Biochemist: The target is the mercuric transport protein periplasmic component.

Target sequence: MKKLFASLALAAAVAPVWAATQTVTLAVPGMTCAACPITVKKALSKVEGVSKVDVGFEKREAVVTFDDTKASVQKLTKATADAGYPSSVKQ

Starting binder: SLSEKEKKKIAKIILKAGIKEVKKNAKNLKKIVAIATATITAIASLLDEEIQKDAKIAIKEVKKMKNPKKAQKSVVDVFEAIIDLLD

Predicted starting complex, target first:
């Protein structure tokens, strides 16, 4: 006597992926010129899924808010690097 | 009131005029700083607050400069970066 689960409902085990807004802080040490923060802001704002970019010139940081189904930290750091401003995630 | 598209268009026109004026006065540090400050002030209400903040910080850095050639280049670079940000 074994109850065969008539439900091989593997479909019920897969949660839908939702849009989730995340905020990360990037260290951008190369922002040493008067125009640099504006260029970094443009590069990050062009990434699909980015909704807010706050660039801190004195701290050499960029605080980025993004949709994690469209963007990722790797896409953000690539965007700044391609603009000439290598960056890394701060903890 | 003005649409966001119209605000960006007007801001770009004023910034481009500012670039021309700074280049005309490239040897006069006081004029370079005055033109840069006046240009950013004229467009302040056309920019969102975060761009206004970035622009004011950039002008503050230009005000520290003592070399007219560096100041002129920095102002042109700042204005062009804002134009590019506005599309």
């Amino acid at each position: 006597m074994k109850k065969l689960f008539a439900s091989l409902a593997l479909a019920a085990a897969v949660a839908p992926v939702w849009a989730a807004t995340q905020t990360v802080t990037l260290a951008v040490p190369g922002m040493t010129c008067a125009a640099c923060p504006i260029t970094v802001k443009k590069a990050l704002s062009k990434v699909e899924g980015v909704s807010k970019v706050d660039v801190g010139f004195e701290k050499r940081e960029a605080v980025v808010t993004f949709d994690d189904t469209k963007a990722s930290v790797q896409k953000l750091t690539k965007a700044t690097a391609d603009a000439g401003y290598p960056s890394s995630v701060k903890q | 009131s003005l649409s966001e598209k119209e605000k960006k268009k007007i801001a770009k026109i004023i910034l481009k005029a500012g670039i021309k004026e700074v280049k005309k006065n490239a040897k006069n540090l006081k004029k370079i700083v005055a033109i840069a400050t006046a240009t950013i002030t004229a467009i302040a209400s056309l920019l969102d607050e975060e761009i206004q903040k970035d622009a004011k910080i950039a002008i503050k850095e230009v005000k520290k400069m003592k070399n007219p050639k560096k100041a002129q280049k920095s102002v042109v670079d700042v204005f062009e970066a804002i134009i590019d940000l506005l599309d």

Structural biologist: Every structure here, and every verdict on whether binding rises, falls or holds, is computed rather than measured.

Biochemist: Is the binder worse after D54N+A81I+L85V than our first reference, the starting design?

Structural biologist: Yes, it is predicted to bind far worse. In the reference, binder Asp54 forms a salt bridge with target Lys41, while binder Ala81 and Leu85 rest against target Ile38, the leucine also reaching Lys42. The variant cannot be placed reliably on the target, and no single substitution can be blamed.

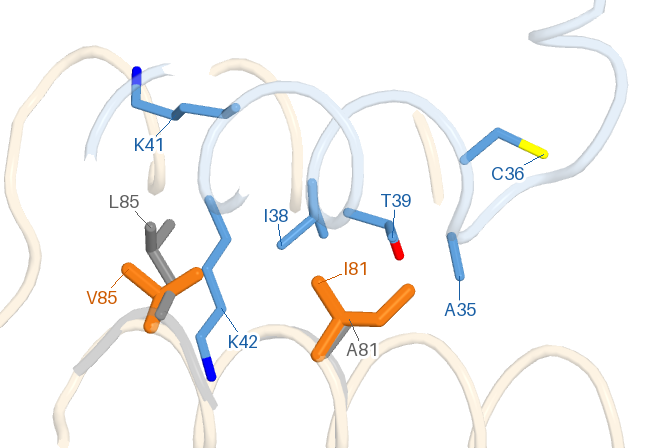
A81I+L85V overlaid on the reference pose near target Ile38, Lys41 and Lys42, with old side chains gray, new ones orange and target residues blue. In every panel, a dashed line is a polar contact in that particular model; a bond that most other predictions lack is treated as absent in the text.

Biochemist: Is V33K likely to gain or lose affinity?

Structural biologist: Likely neither; predicted affinity holds. Neither valine nor lysine at this site in binder helix 2 keeps contact with the target. The reference stays.

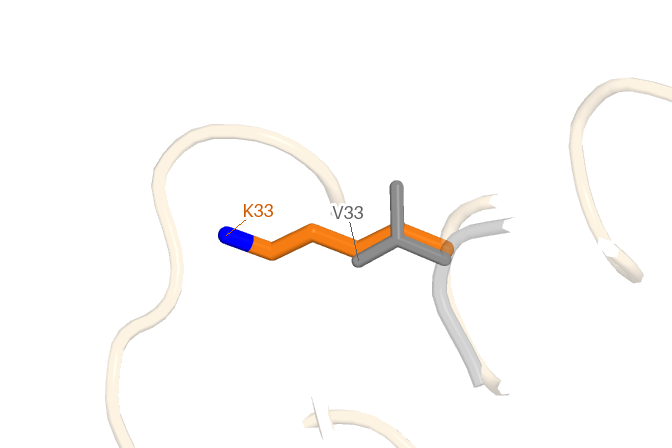
V33K, with no target residue near enough to draw.

Biochemist: How would you characterise the effect of D84W?

Structural biologist: Strongly unfavourable: modelled binding suffers badly. Asp84, in binder helix 4, lies against target Lys42 and shares a backbone hydrogen bond with it. Tryptophan leaves no dependable binding arrangement, perhaps because a bulky ring suits that lysine less than a small acid does.

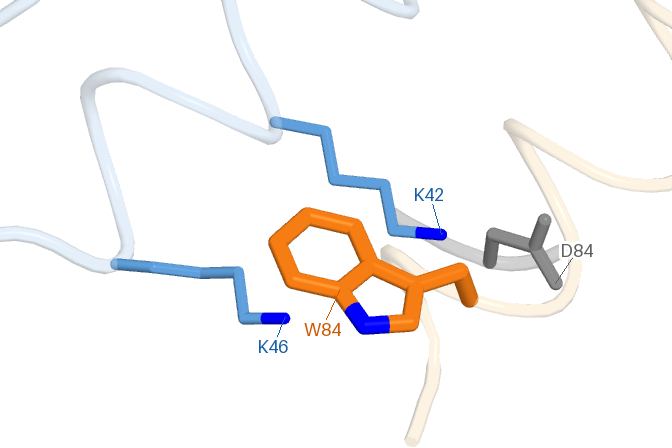
D84W beside target Lys42 and Lys46.

Biochemist: Does I51M+A58V+A81I reduce binding?

Structural biologist: Yes, the predicted reduction is large. Binder Ile51 and Ala58, in helix 3, only graze target Lys41 and Ala34 respectively, and binder Ala81 sits against target Ile38. The variant's placement is uncertain. Both designs containing A81I fare badly, which may mean crowding, but neither isolates it.

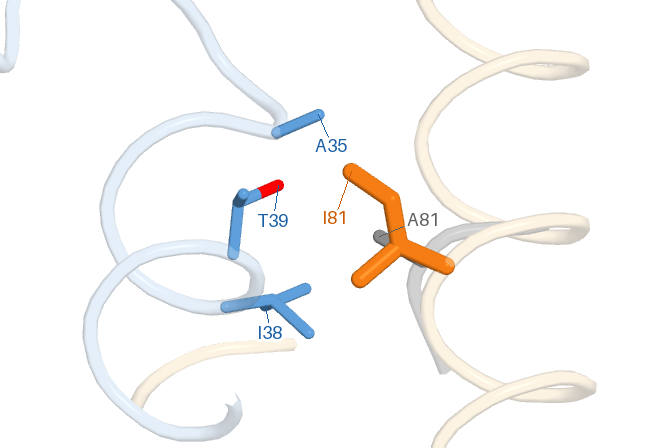
A81I overlaid on the reference pose near target Ala35, Ile38 and Thr39.

Biochemist: Does L85N make a worse binder than the reference?

Structural biologist: Yes, it is expected to bind worse. Leu85, in binder helix 4, covers target Ile38 and Lys42, and with asparagine no clear docking emerges. A polar amide is probably a poor partner for isoleucine and the hydrocarbon stem of lysine.

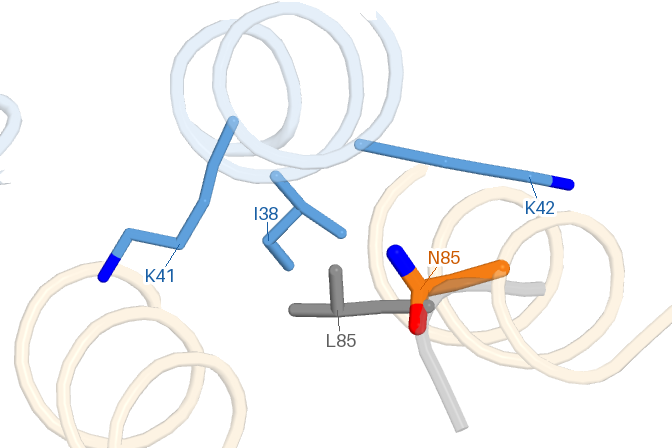
L85N beside target Ile38, Lys41 and Lys42.

Biochemist: Should D54E gain or lose affinity?

Structural biologist: It is predicted to lose a great deal. Binder Asp54, in helix 3, pairs with target Lys41, but the glutamate variant finds no convincing fit. Since the charge is unchanged, I infer that this spot poorly accommodates an acid reaching one carbon farther.

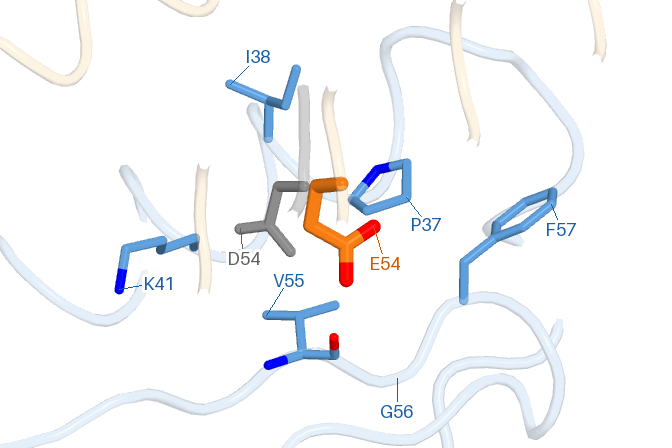
D54E among target Pro37, Ile38, Lys41 and Val55.

Biochemist: What is the effect of I82L?

Structural biologist: Favourable: computed binding improves. Both side chains meet target Ile38 from binder helix 4, and elsewhere binder Glu50 now leans on target Lys52. Leucine branches farther from the backbone and generally favours helices, either of which may help. This design becomes the reference.

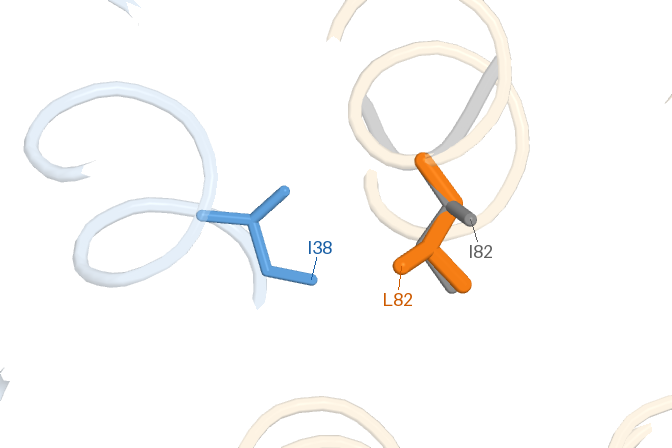
I82L beside target Ile38.

Biochemist: Does A44G reduce binding?

Structural biologist: No, predicted binding holds. This position in binder helix 2 has no lasting contact with the target before or after. The reference keeps alanine.

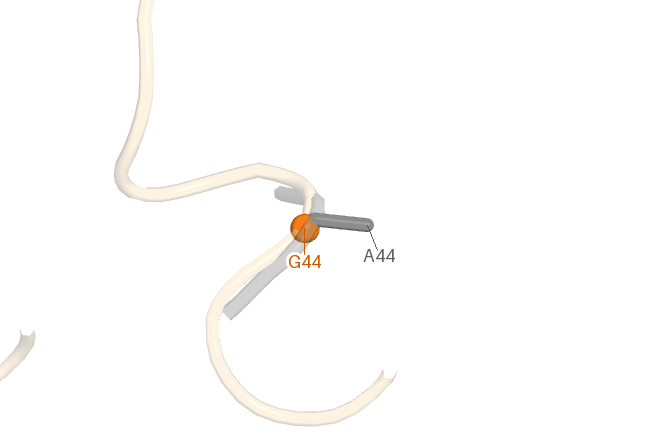
A44G, with no target residue close enough to show.

Biochemist: Is the binder worse after Q52E+D54Y+A58V?

Structural biologist: Yes, far worse in the prediction. Binder position 52 makes no stable contact either way. Binder Tyr54 gives up the salt bridge to target Lys41, lies against Pro37 and Val55, and hydrogen-bonds to the Val55 backbone. Binder Val58 presses on target Ala34, which alanine only brushed. Meanwhile, binder Glu50 loses its packing and salt bridge with target Lys52. The added bulk may shift helix 3, though the individual effects are unresolved.

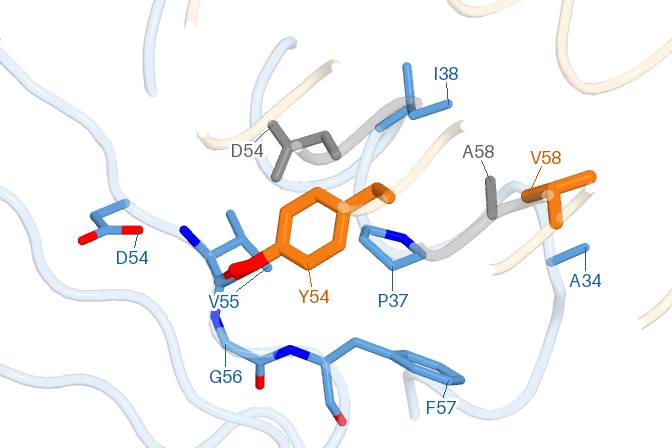
D54Y+A58V near target Ala34, Pro37 and Val55.

Biochemist: Would you expect E50P to gain or lose affinity?

Structural biologist: It is expected to lose affinity. In the reference, Glu50 of binder helix 3 forms salt bridges with target Lys41 and Lys52, whereas proline hardly reaches Lys41. Losing the charge probably matters, and proline may also strain the helix.

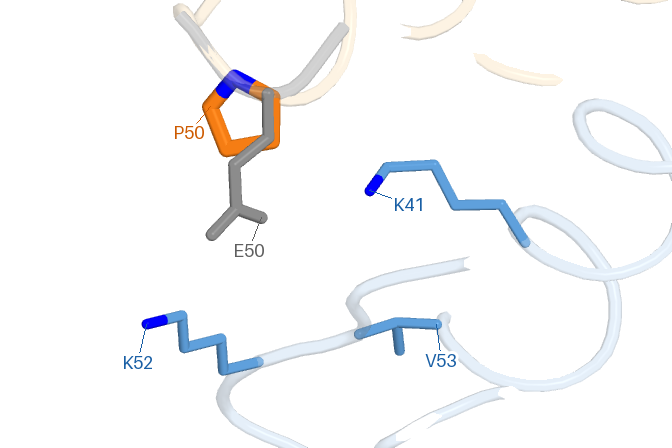
E50P near target Lys41, Lys52 and Val53.

Biochemist: How does L2S affect binding?

Structural biologist: Neutrally: modelled binding is about the same. This binder loop position engages the target with neither side chain. Binder Glu50 comes near the like-charged target Asp54, without evident cost. The substitution is not kept.

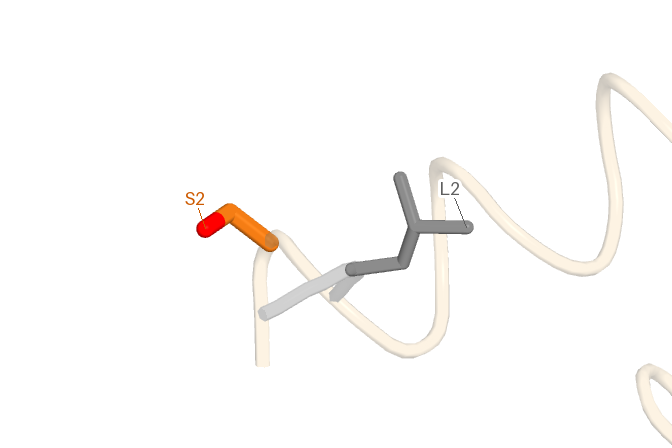
L2S, with the old binder overlaid on the new pose and no target residue near enough to draw.

Biochemist: Does E50D reduce binding?

Structural biologist: No, it increases predicted binding. Binder Asp50 keeps the salt bridge to target Lys41 but gives up glutamate's contacts with Lys52, so the contacts do not explain the gain. E50D joins I82L in the reference.

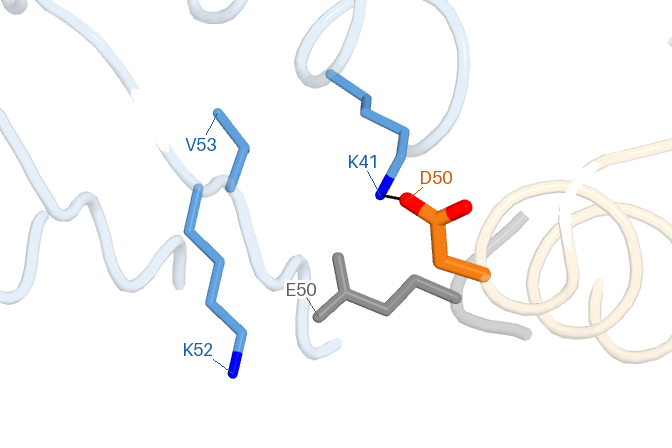
E50D near target Lys41, Lys52 and Val53.

Biochemist: Is I51Y+E61V+D84E worse than that reference?

Structural biologist: Yes, its computed binding is worse. Binder Tyr51 settles against target Lys41, which isoleucine only skimmed. Binder Val61 retains contact with target Ala34 and Phe57, and binder Glu84 preserves aspartate's interactions with target Lys42, including a salt bridge. Elsewhere, binder Ala58 gains contact with target Ala34, but binder Asp50 loses its bridge to target Lys41. That loss may contribute, though I cannot assign it to one substitution.

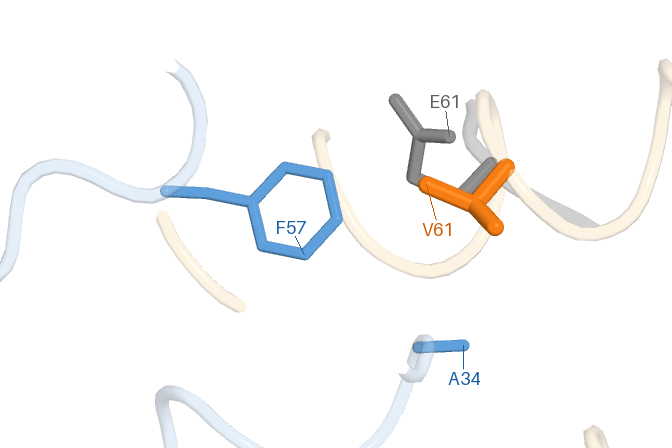
E61V beside target Ala34 and Phe57.

Biochemist: Is D54L likely to gain or lose affinity?

Structural biologist: Likely to gain, by the prediction. Binder Leu54 trades the salt bridge with target Lys41 for nonpolar contact with Pro37, Ile38 and Lys41, and binder Ala58 closes onto target Ala34. This patch apparently prefers a medium-sized hydrophobic side chain to either acid. D54L is carried forward.

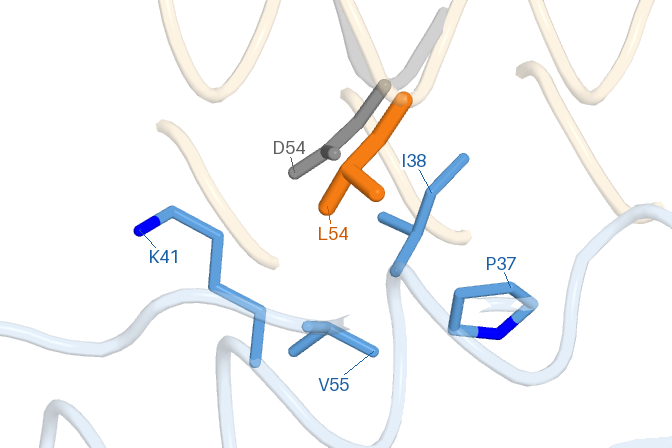
D54L among target Pro37, Ile38, Lys41 and Val55.

Biochemist: How would you characterise N28D+I51D+I57T?

Structural biologist: Favourable: predicted binding improves. Binder Asp51 forms a salt bridge with target Lys41, where isoleucine simply rested against it, and binder Asp50 switches from target Lys41 to Lys52. Binder Thr57 keeps isoleucine's contact with target Phe57, while binder Leu54 loses touch with target Ile38. Binder loop position 28 has no persistent contact either way. Giving each lysine its own acid is a plausible explanation, but the substitutions arrive together. All enter the reference.

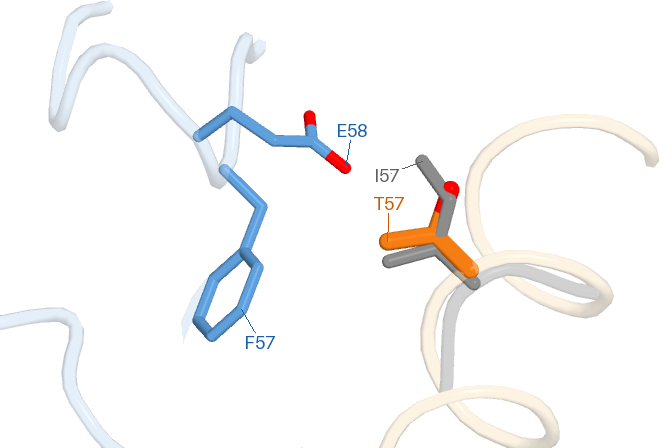
I57T beside target Phe57 and Glu58.

Biochemist: Does D51Y reduce binding?

Structural biologist: Yes, modelled binding drops sharply. Binder Tyr51 lies across target Ile38 and Lys41, replacing the salt bridge, and binder Asp50 swings from target Lys52 back to Lys41. Target Ile38 regains binder Leu54 but loses binder Leu85, and binder Asp84 exchanges close packing for a salt bridge with target Lys42. This suggests that a ring's extra surface cannot make up for a small, well-placed acid.

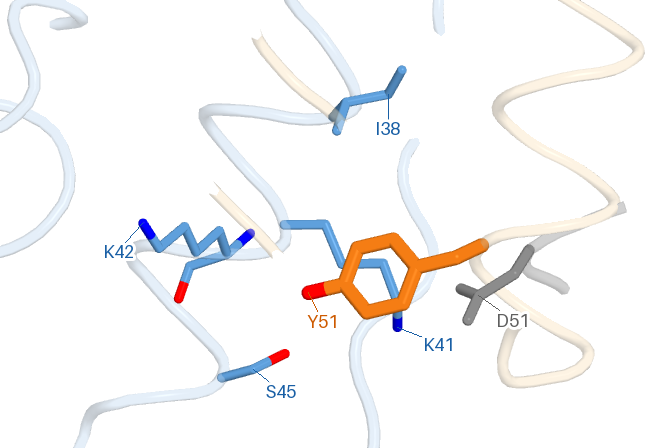
D51Y near target Ile38, Lys41, Lys42 and Ser45.

Biochemist: Which design is best overall?

Structural biologist: The one carrying N28D+E50D+I51D+D54L+I57T+I82L. It is predicted to bind far better than the start, with a confidently modelled interface.

Final sequence: SLSEKEKKKIAKIILKAGIKEVKKNAKDLKKIVAIATATITAIASLLDEDDQKLAKTAIKEVKKMKNPKKAQKSVVDVFEALIDLLD

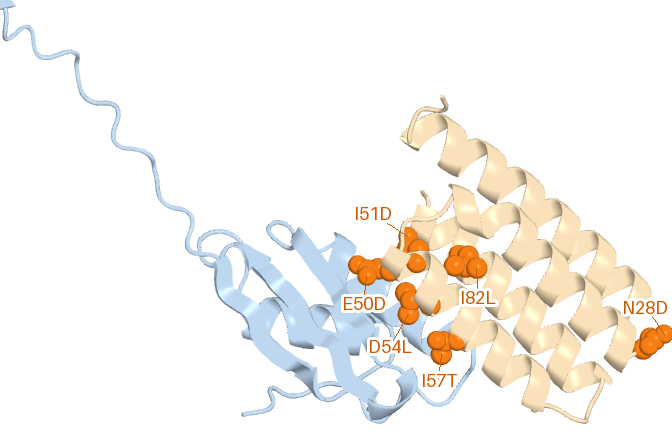
The final complex, with the target pale blue, the binder pale orange and side chains that differ from the start as orange spheres.

Biochemist: So what does this target want from a binder?

Structural biologist: The predictions favour nonpolar contacts flanked by short acids, presented by binder helices 3 and 4. In helix 3, Asp50 and Asp51 pair with target Lys52 and Lys41 respectively, and Leu54 covers target Pro37 and Lys41. Binder Thr57, Ala58 and Glu61 line the patch formed by target Ala34 and Phe57, though their individual preferences are not isolated.

In helix 4, binder Val78 meets target Ala34 and Ala35, while binder Ala81, Leu82 and Leu85 gather around target Ile38. Leucine is favoured over isoleucine at 82 and over asparagine at 85. Binder Asp84 holds target Lys42.

The predictions argue against proline at binder position 50, tyrosine at 51, glutamate at 54 and tryptophan at 84. Isoleucine at 81, valine at 58 and tyrosine at 54 are suspect too, but only on the evidence of combined substitutions.